# Fitting a nanobody to a bacterial glyoxalase

This site on a bacterial glyoxalase poses a problem of mixed chemistry. Its strands, a loop and a helix place hydrophobic side chains among histidines and glutamates, so a binder must cover greasy surface without burying polar groups that have no partner. The binder here is a nanobody of 121 residues.

Target sequence: MEFSHTIIYVQNVEKTMRFYVEAFGFEGIFVHESGLYGELETGGTKLAFAGESMAETNFTVPIVPNRPKSDPAGMELVFTVDNVSDAYETAVSKGAAPLSEPVQKPWGQVVAYVRDINGVLIELASRM

Starting nanobody: EVQLVESGGGLVQAGGSLRLSCAASGFTVSDRTMDWYRQAPGKQRVVVASILFVVIIYYSNSVKGRFTISRDNAKNTVYLQMNSLKPEDTAVYYCAALIYSRSSKKYLKYWGQGTQVTVSS

Structure prediction before any mutation:
């Protein structure tokens, strides 16, 4: 068994892909011709986005949508970066919502939190 | 070597059904984006159905509710079940696969040769 993808349902796949490229420096691998699915290269497991309308095609239970004005889903994405303060400032300048400024933890790691443009919880963490 | 071979096309009357097959070799269909495209005479090739990586399925509005894409991993084959066919569905139908190339560090699209579907009124 292999953990190949994380898929996040969003209102606008292309806008979300652009945000992740600009805010976090990821490389977009492709956006499907439908505009309803796209993938980022993130080092191992791929981070992907799907249009919310595609959930209805694939399963019958409703999803709780990701929204910046709602509480974040009970999950987070953790991105490892060399300079957390620079990454945090860049992400906020590109439209991420600030949540916790960079702080050094007792074990030596620097950690910051933002929410993406869809309200998804993001942790920026230095390498250990 | 990557190959995609479509079959199952032909002439059918409006309201009828056809099932297209796309047999794949040189890769496994189970974890790939697989598309069906069609190209009507004088028109651009357009996607009509897709399995996007795992199990996310897309249909264009023109075929939603009438066409069904599916995959048989044991046979390494993708299908397009086409029901309630209309003359407007007349086209060459192509299977396509998106495969990541480690040497170019990009997804490459591979095409079959196509199969003709003709729907008569």
């Amino acid at each position: 068994m292999e953990f190949s993808h994380t898929i996040i349902y969003v209102q606008n796949v292309e806008k979300t892909m652009r945000f992740y490229v600009e805010a976090f420096g990821f490389e977009g691998i492709f956006v499907h011709e439908s505009g309803l699915y796209g993938e980022l290269e993130t080092g191992g497991t791929k981070l992907a986005f799907a249009g919310e309308s595609m959930a209805e095609t694939n399963f019958t239970v409703p999803i709780v949508p990701n929204r910046p004005k709602s509480d974040p889903a009970g999950m987070e994405l953790v991105f490892t970066v060399d300079n957390v303060s620079d990454a945090y400032e860049t992400a906020v300048s590109k439209g991420a919502a600030p949540l916790s400024e960079p702080v050094q933890k007792p074990w030596g790691q620097v950690v910051a939190y933002v929410r993406d443009i869809n309200g998804v919880l993001i942790e920026l963490a230095s390498r250990m | 070597e990557v190959q995609l071979v479509e079959s199952g096309g032909g002439l059918v009357q409006a309201g009828g059904s056809l099932r297209l097959s796309c047999a794949a070799s040189g890769f496994t269909v189970s974890d790939r984006t697989m598309d069906w495209y069609r190209q009507a005479p004088g028109k651009q090739r357009v996607v009509v159905a897709s399995i996007l990586f795992v199990v996310i399925i897309y249909y264009s509005n023109s075929v939603k509710g009438r066409f069904t894409i599916s995959r048989d991993n044991a046979k390494n084959t993708v299908y397009l079940q086409m029901n309630s066919l209309k003359p407007e569905d007349t086209a060459v139908y192509y299977c396509a696969a998106l495969i990541y190339s480690r040497s170019s560090k990009k997804y490459l699209k591979y095409w079959g040769q196509g199969t003709q579907v003709t729907v008569s009124s």

Structures and outcomes alike come from computational prediction, with nothing measured. Each candidate is made from the working design, the highest-ranked variant so far, and compared with it. Numbering is sequential along each chain and follows no antibody scheme.

## 1. F53->Y

Is F53->Y an improvement over the starting design? No, its predicted binding is on par.

In the binder's CDR2, F53 rests against target S4 and H5. Tyrosine keeps the H5 contact and forms a hydrogen bond to S4, which may only replace a bond to water. F53 stays.

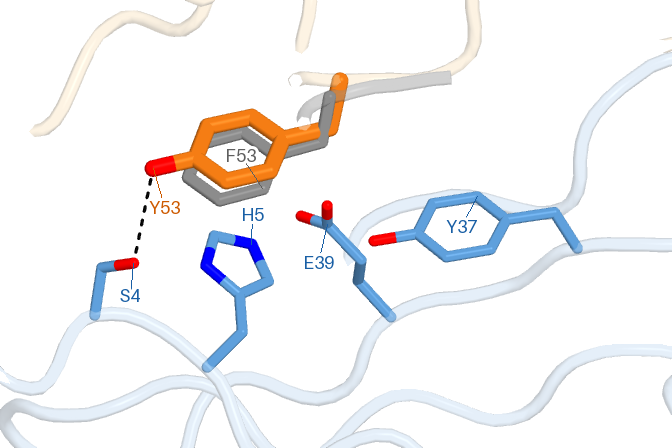
F53->Y beside target S4, H5, Y37 and E39, with the old side chain gray, the new one orange and target residues blue. Only one of the repeated predictions is pictured each time, with dashes for its possible hydrogen bonds; a bond that most other predictions lack is treated as absent in the text.

## 2. Y59->E

True or false: Y59->E would cost the nanobody some binding. False; binding is predicted to be retained.

Y59 in CDR2 only grazes target T57, and glutamate finds no lasting partner, so there seems to be little at stake here. Elsewhere, binder T33 gains contact with target F30, and binder F53 with target I7, without net benefit. The mutation is set aside.

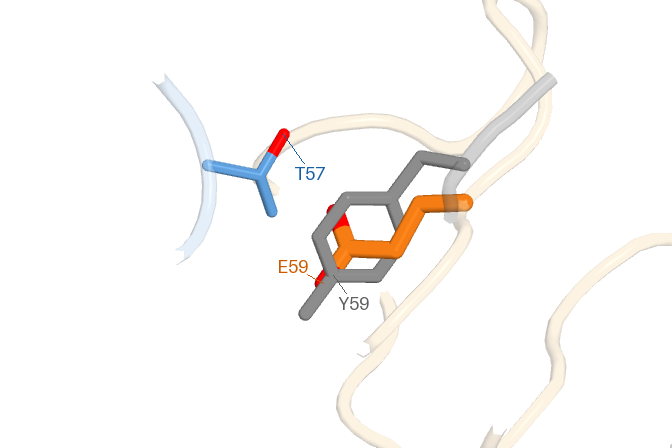
Y59->E near target T57.

## 3. S50->L and Y58->L

Do S50->L and Y58->L weaken the interaction? Yes, the modelled interaction weakens.

In CDR2, S50 hydrogen-bonds to target H32, while Y58 lies against target S34 and L36 in the same loop. Leucine offers neither serine's hydroxyl nor tyrosine's broad ring. Either loss could matter, but the candidate cannot be placed reliably on the target, and both mutations are dropped.

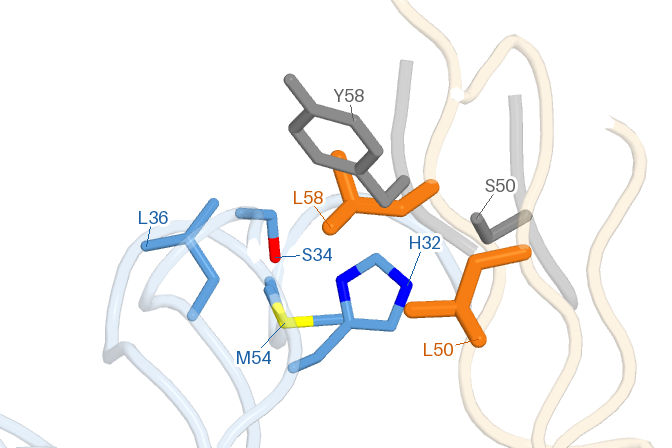
S50->L and Y58->L with target H32, S34, L36 and M54.

## 4. V55->D

Does V55->D reduce how well the binder holds on? Yes, the predicted hold is reduced.

V55 in CDR2 makes only glancing contact with N58 on the target's helix. The aspartate variant's placement is uncertain, so its contacts offer no explanation. One possibility is the cost of stripping water from a charge at this spot. Valine stays.

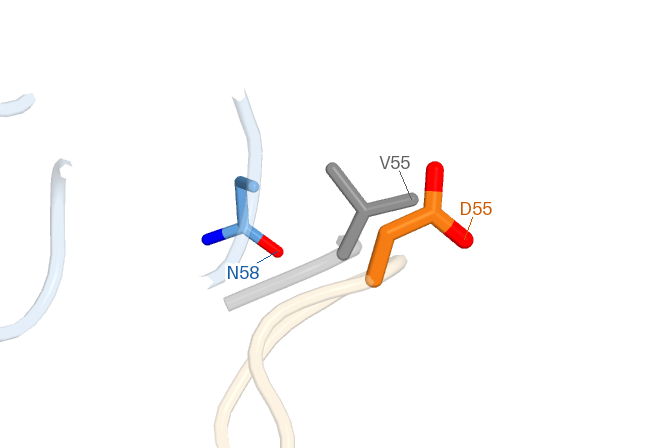
V55->D beside target N58.

## 5. F53->P and I57->L

How would you describe the impact of F53->P and I57->L on binding? Negligible, going by the prediction.

Proline keeps F53's contact with target H5 and trades target S4 for Y37. Binder I57 packs against target T57 and makes a backbone hydrogen bond to target N58, whereas leucine only skims that helix. Binder V54 meanwhile reaches target I7, so gains and losses may cancel. The working design is unchanged.

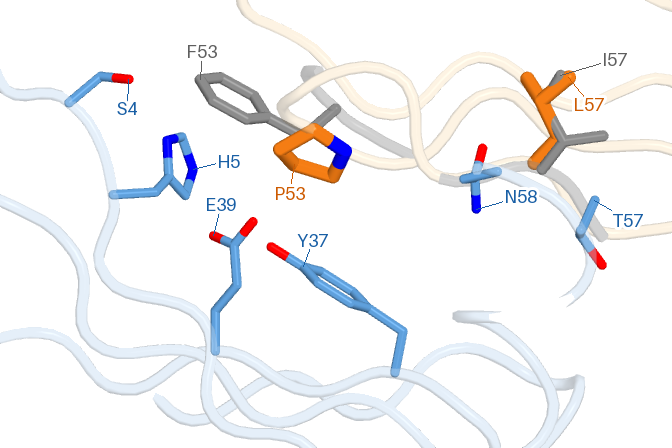
F53->P and I57->L with target S4, H5, Y37, T57 and N58.

## 6. S50->Q and I57->T

Do S50->Q and I57->T improve complementarity at the interface? No, computed binding worsens.

Glutamine can form hydrogen bonds, but may be too long to take over serine's bond to target H32. Threonine offers target T57 less hydrophobic surface than isoleucine does. With no dependable model of this complex, the cause remains open. Neither mutation is kept.

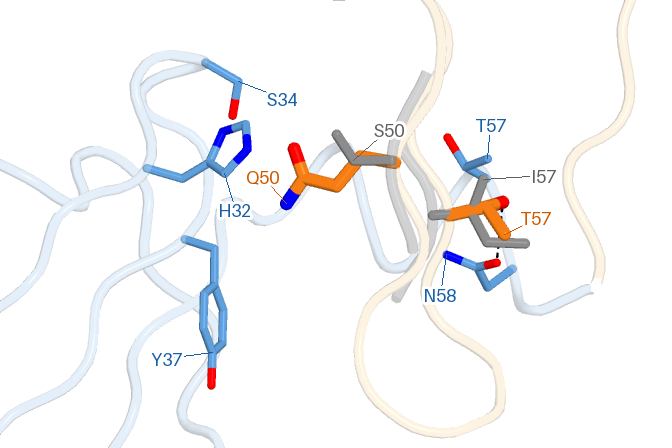
S50->Q and I57->T with target H32, S34, Y37, T57 and N58.

## 7. I57->L and L98->Y

Is the candidate with I57->L and L98->Y an improvement over the working design? Yes, it is predicted to bind better.

In CDR3, L98 contacts target F30, while tyrosine spans both F30 and H32, plausibly because a flat ring suits these aromatic neighbours. L57 again gives up isoleucine's packing and backbone bond at the target's helix. Binder T33, D35 and F53 gain packing against target F30, H32 and I7 respectively, and binder I56 leaves target Y37.

The tyrosine is the tempting explanation, but it is not tested alone. Both mutations enter the working design.

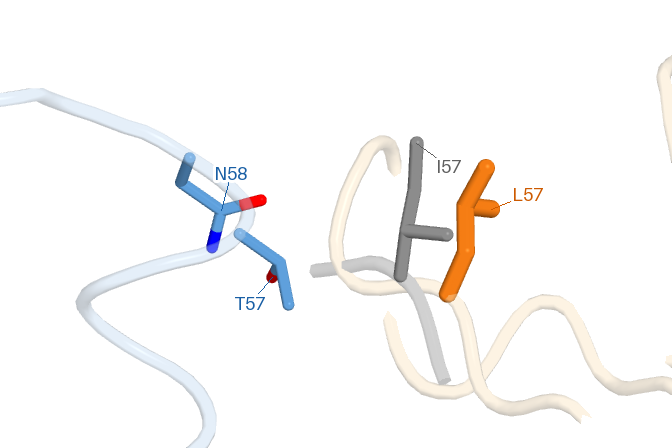
I57->L beside target T57 and N58.

## 8. F53->G

True or false: F53->G would cost the binder some of its grip. False; it gains predicted binding.

By now F53 lies against target H5, I7 and Y37, whereas glycine hardly meets the target. Its neighbours take over: binder V54 contacts target H5, and binder I56 contacts target I7 and Y37. Less bulk or a freer backbone may let CDR2 settle against these strands. Although binder Y107 loses its packing against target E39, G53 is carried forward.

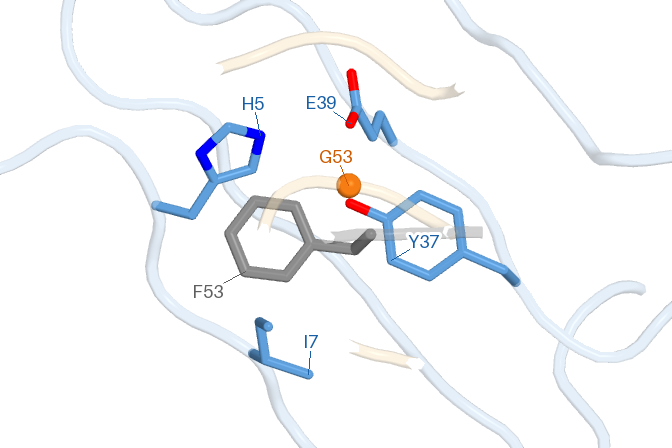
F53->G with target H5, I7, Y37 and E39.

## 9. D31->N and V55->A

Do D31->N and V55->A weaken the interaction? No, the modelled interaction tightens.

In CDR1, D31 brushes target H5, and the uncharged asparagine brushes both S4 and H5. Binder residue 55 keeps its backbone hydrogen bond to target N58, which does not require valine's branched side chain. Such similar contacts do not explain the gain. Both mutations join the working design.

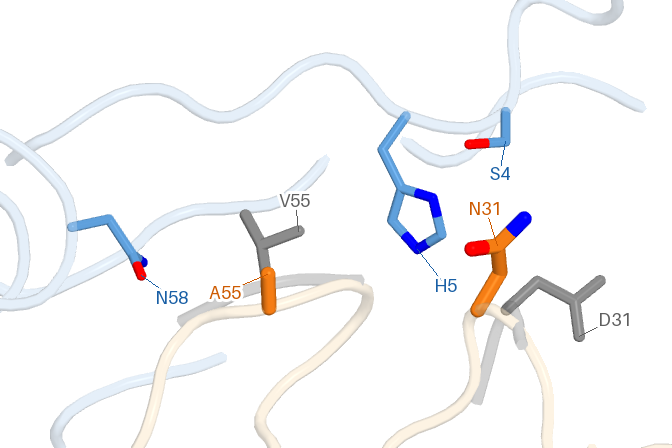
D31->N and V55->A with target S4, H5 and N58.

## 10. L52->G

Does L52->G loosen the binder's hold on the target? Yes, the predicted hold is greatly reduced.

L52 in CDR2 sits against target H32 and Y37. Glycine has no side chain to cover those rings, and the candidate finds no convincing position on the target. The leucine probably supplies central packing, and may also steady the loop. It stays.

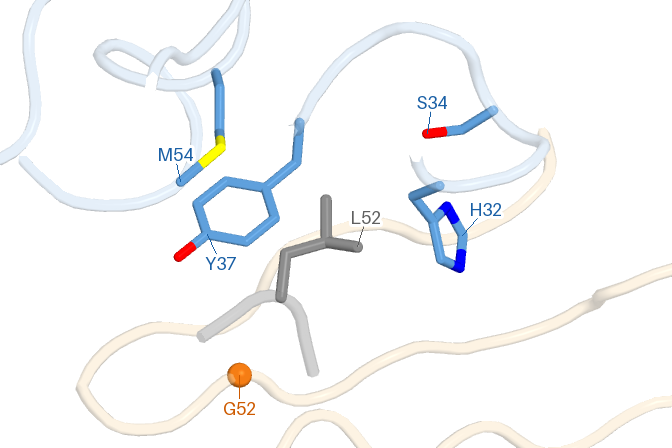
L52->G with target H32, S34, Y37 and M54.

## 11. Y107->R

What impact on binding would you expect from Y107->R? A negative one, according to the prediction.

Y107 in CDR3 lies along target G28, I29 and F30 and hydrogen-bonds to target E39. Arginine keeps the F30 contact and forms salt bridges with target E39 and E41, but loses G28 and I29 and approaches the positive target K46. Lost ring packing and charge repulsion may outweigh the new ion pairs, including one between binder K109 and target E33. Tyrosine is retained.

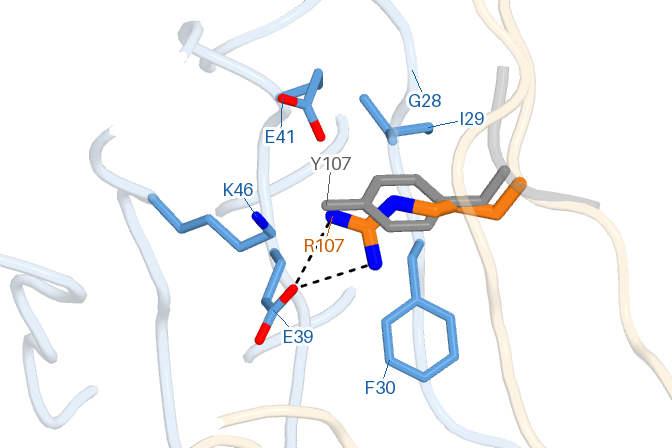
Y107->R with target G28, I29, F30, E39, E41 and K46.

## 12. N31->D and I56->M

Do N31->D and I56->M improve the fit to the target? No, computed binding is about the same.

Binder residue 31 remains at the fringe, near target H5. In CDR2, I56 touches target I7, Y37 and M54; the longer methionine exchanges Y37 for target Y9 and A50. Binder A55 loses its backbone bond to target N58, perhaps offsetting that wider reach. N31 and I56 stay.

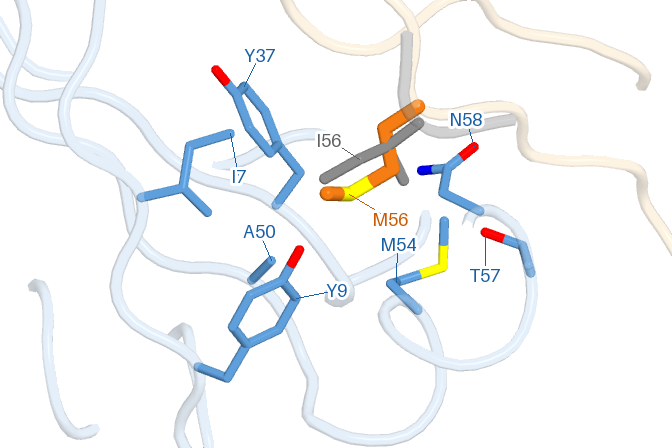
I56->M among target I7, Y9, Y37, A50 and M54.

## 13. D35->T

Does D35->T improve on the working design? No, the two are level in predicted binding.

D35 in CDR1 both packs against and hydrogen-bonds to target H32. Threonine keeps the bond alone, suggesting that a negative charge is dispensable here. Target E33 gains a hydrogen bond from binder Y98 and a salt bridge with binder K109, but loses contact with binder V47. The mutation is not adopted.

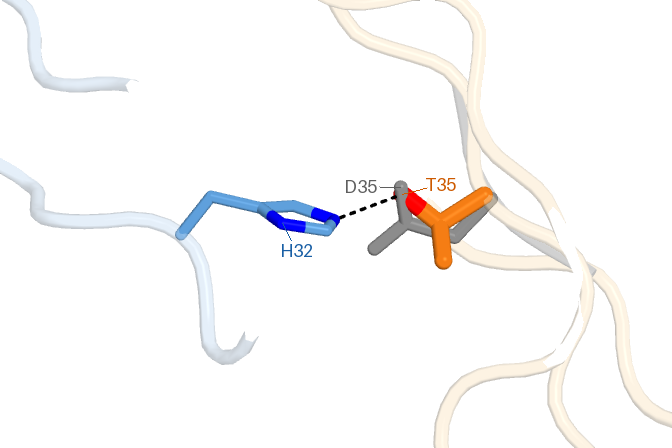
D35->T beside target H32.

## 14. L57->I and K109->R

True or false: L57->I and K109->R would sacrifice some binding. False; binding is expected to strengthen.

Either side chain at binder position 57 only skims target M54 and T57. In CDR3, K109 grazes target E33, while arginine has no consistent partner. Elsewhere, binder Y107 gains packing against target E39 and E41, while binder D35 and I56 lose packing against target H32 and Y37 respectively. The benefit may be indirect and cannot be assigned to either mutation. Both are carried forward.

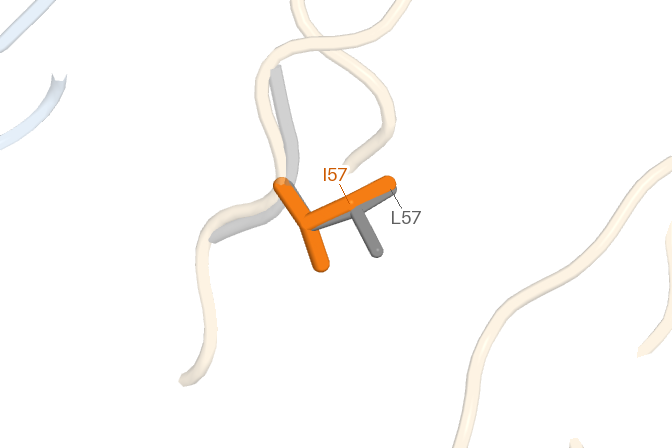
L57->I, with no target residue close enough to be drawn.

## 15. S50->N and I57->V

Do S50->N and I57->V weaken the interaction? Yes, the predicted interaction is far weaker.

Asparagine preserves serine's hydrogen bond to target H32, and valine, like isoleucine, touches the target's helix only lightly. Despite some new contacts elsewhere, binder A55 loses its backbone bond to target N58, and binder V47 and Y107 lose packing against target E33 and E39 respectively. A larger residue at position 50 may shift the interface, though valine could contribute. Neither mutation is kept.

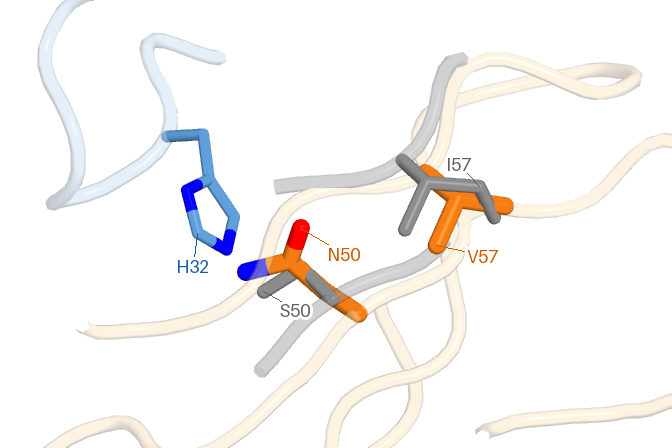
S50->N and I57->V, shown with target H32.

## What this target wants from a binder

Candidate 14 ranks highest, far above the start in predicted binding, and its interface is modelled with confidence. It carries D31->N, F53->G, V55->A, L98->Y and K109->R, with position 57 back to isoleucine.

Final nanobody: EVQLVESGGGLVQAGGSLRLSCAASGFTVSNRTMDWYRQAPGKQRVVVASILGVAIIYYSNSVKGRFTISRDNAKNTVYLQMNSLKPEDTAVYYCAAYIYSRSSKKYLRYWGQGTQVTVSS

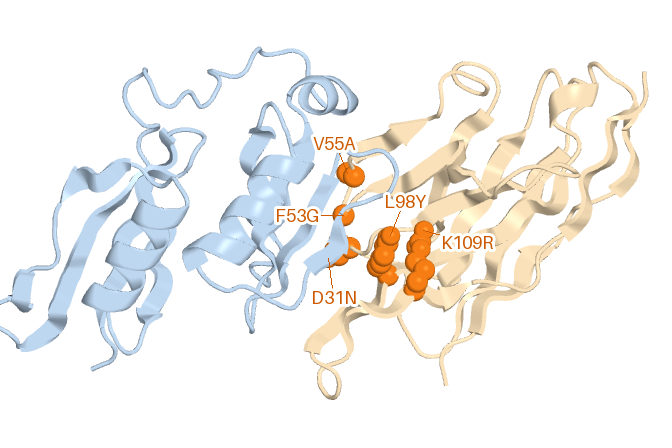
The final complex, with the target pale blue, the binder pale orange and side chains that differ from the start as orange spheres.

The predictions favor surrounding target H32 with compact hydrogen-bonding side chains, serine at binder position 50 and aspartate or threonine at 35, alongside the hydrophobic L52. The binder's framework helps, with V47 against target H32 and E33 and its own Y37 bonding to E33. Binder Y58 covers target S34 and L36.

Around target F30, they favor aromatic rings from CDR3. Binder Y98 and Y107 meet F30, assisted by T33, while binder Y100 covers target G28 and E41. Y107 also offers a hydrogen bond to target E39.

In CDR2, they favor glycine at 53, with hydrophobic V54 and I56 covering target H5, I7 and M54, and an uncharged residue at 55 whose backbone bonds to target N58.

The predictions argue against removing the L52 side chain, placing aspartate at 55, or trading the Y107 ring for arginine's salt bridges. Enlarging S50 also looks risky: every candidate that does so ranks lower, although each carries a second mutation.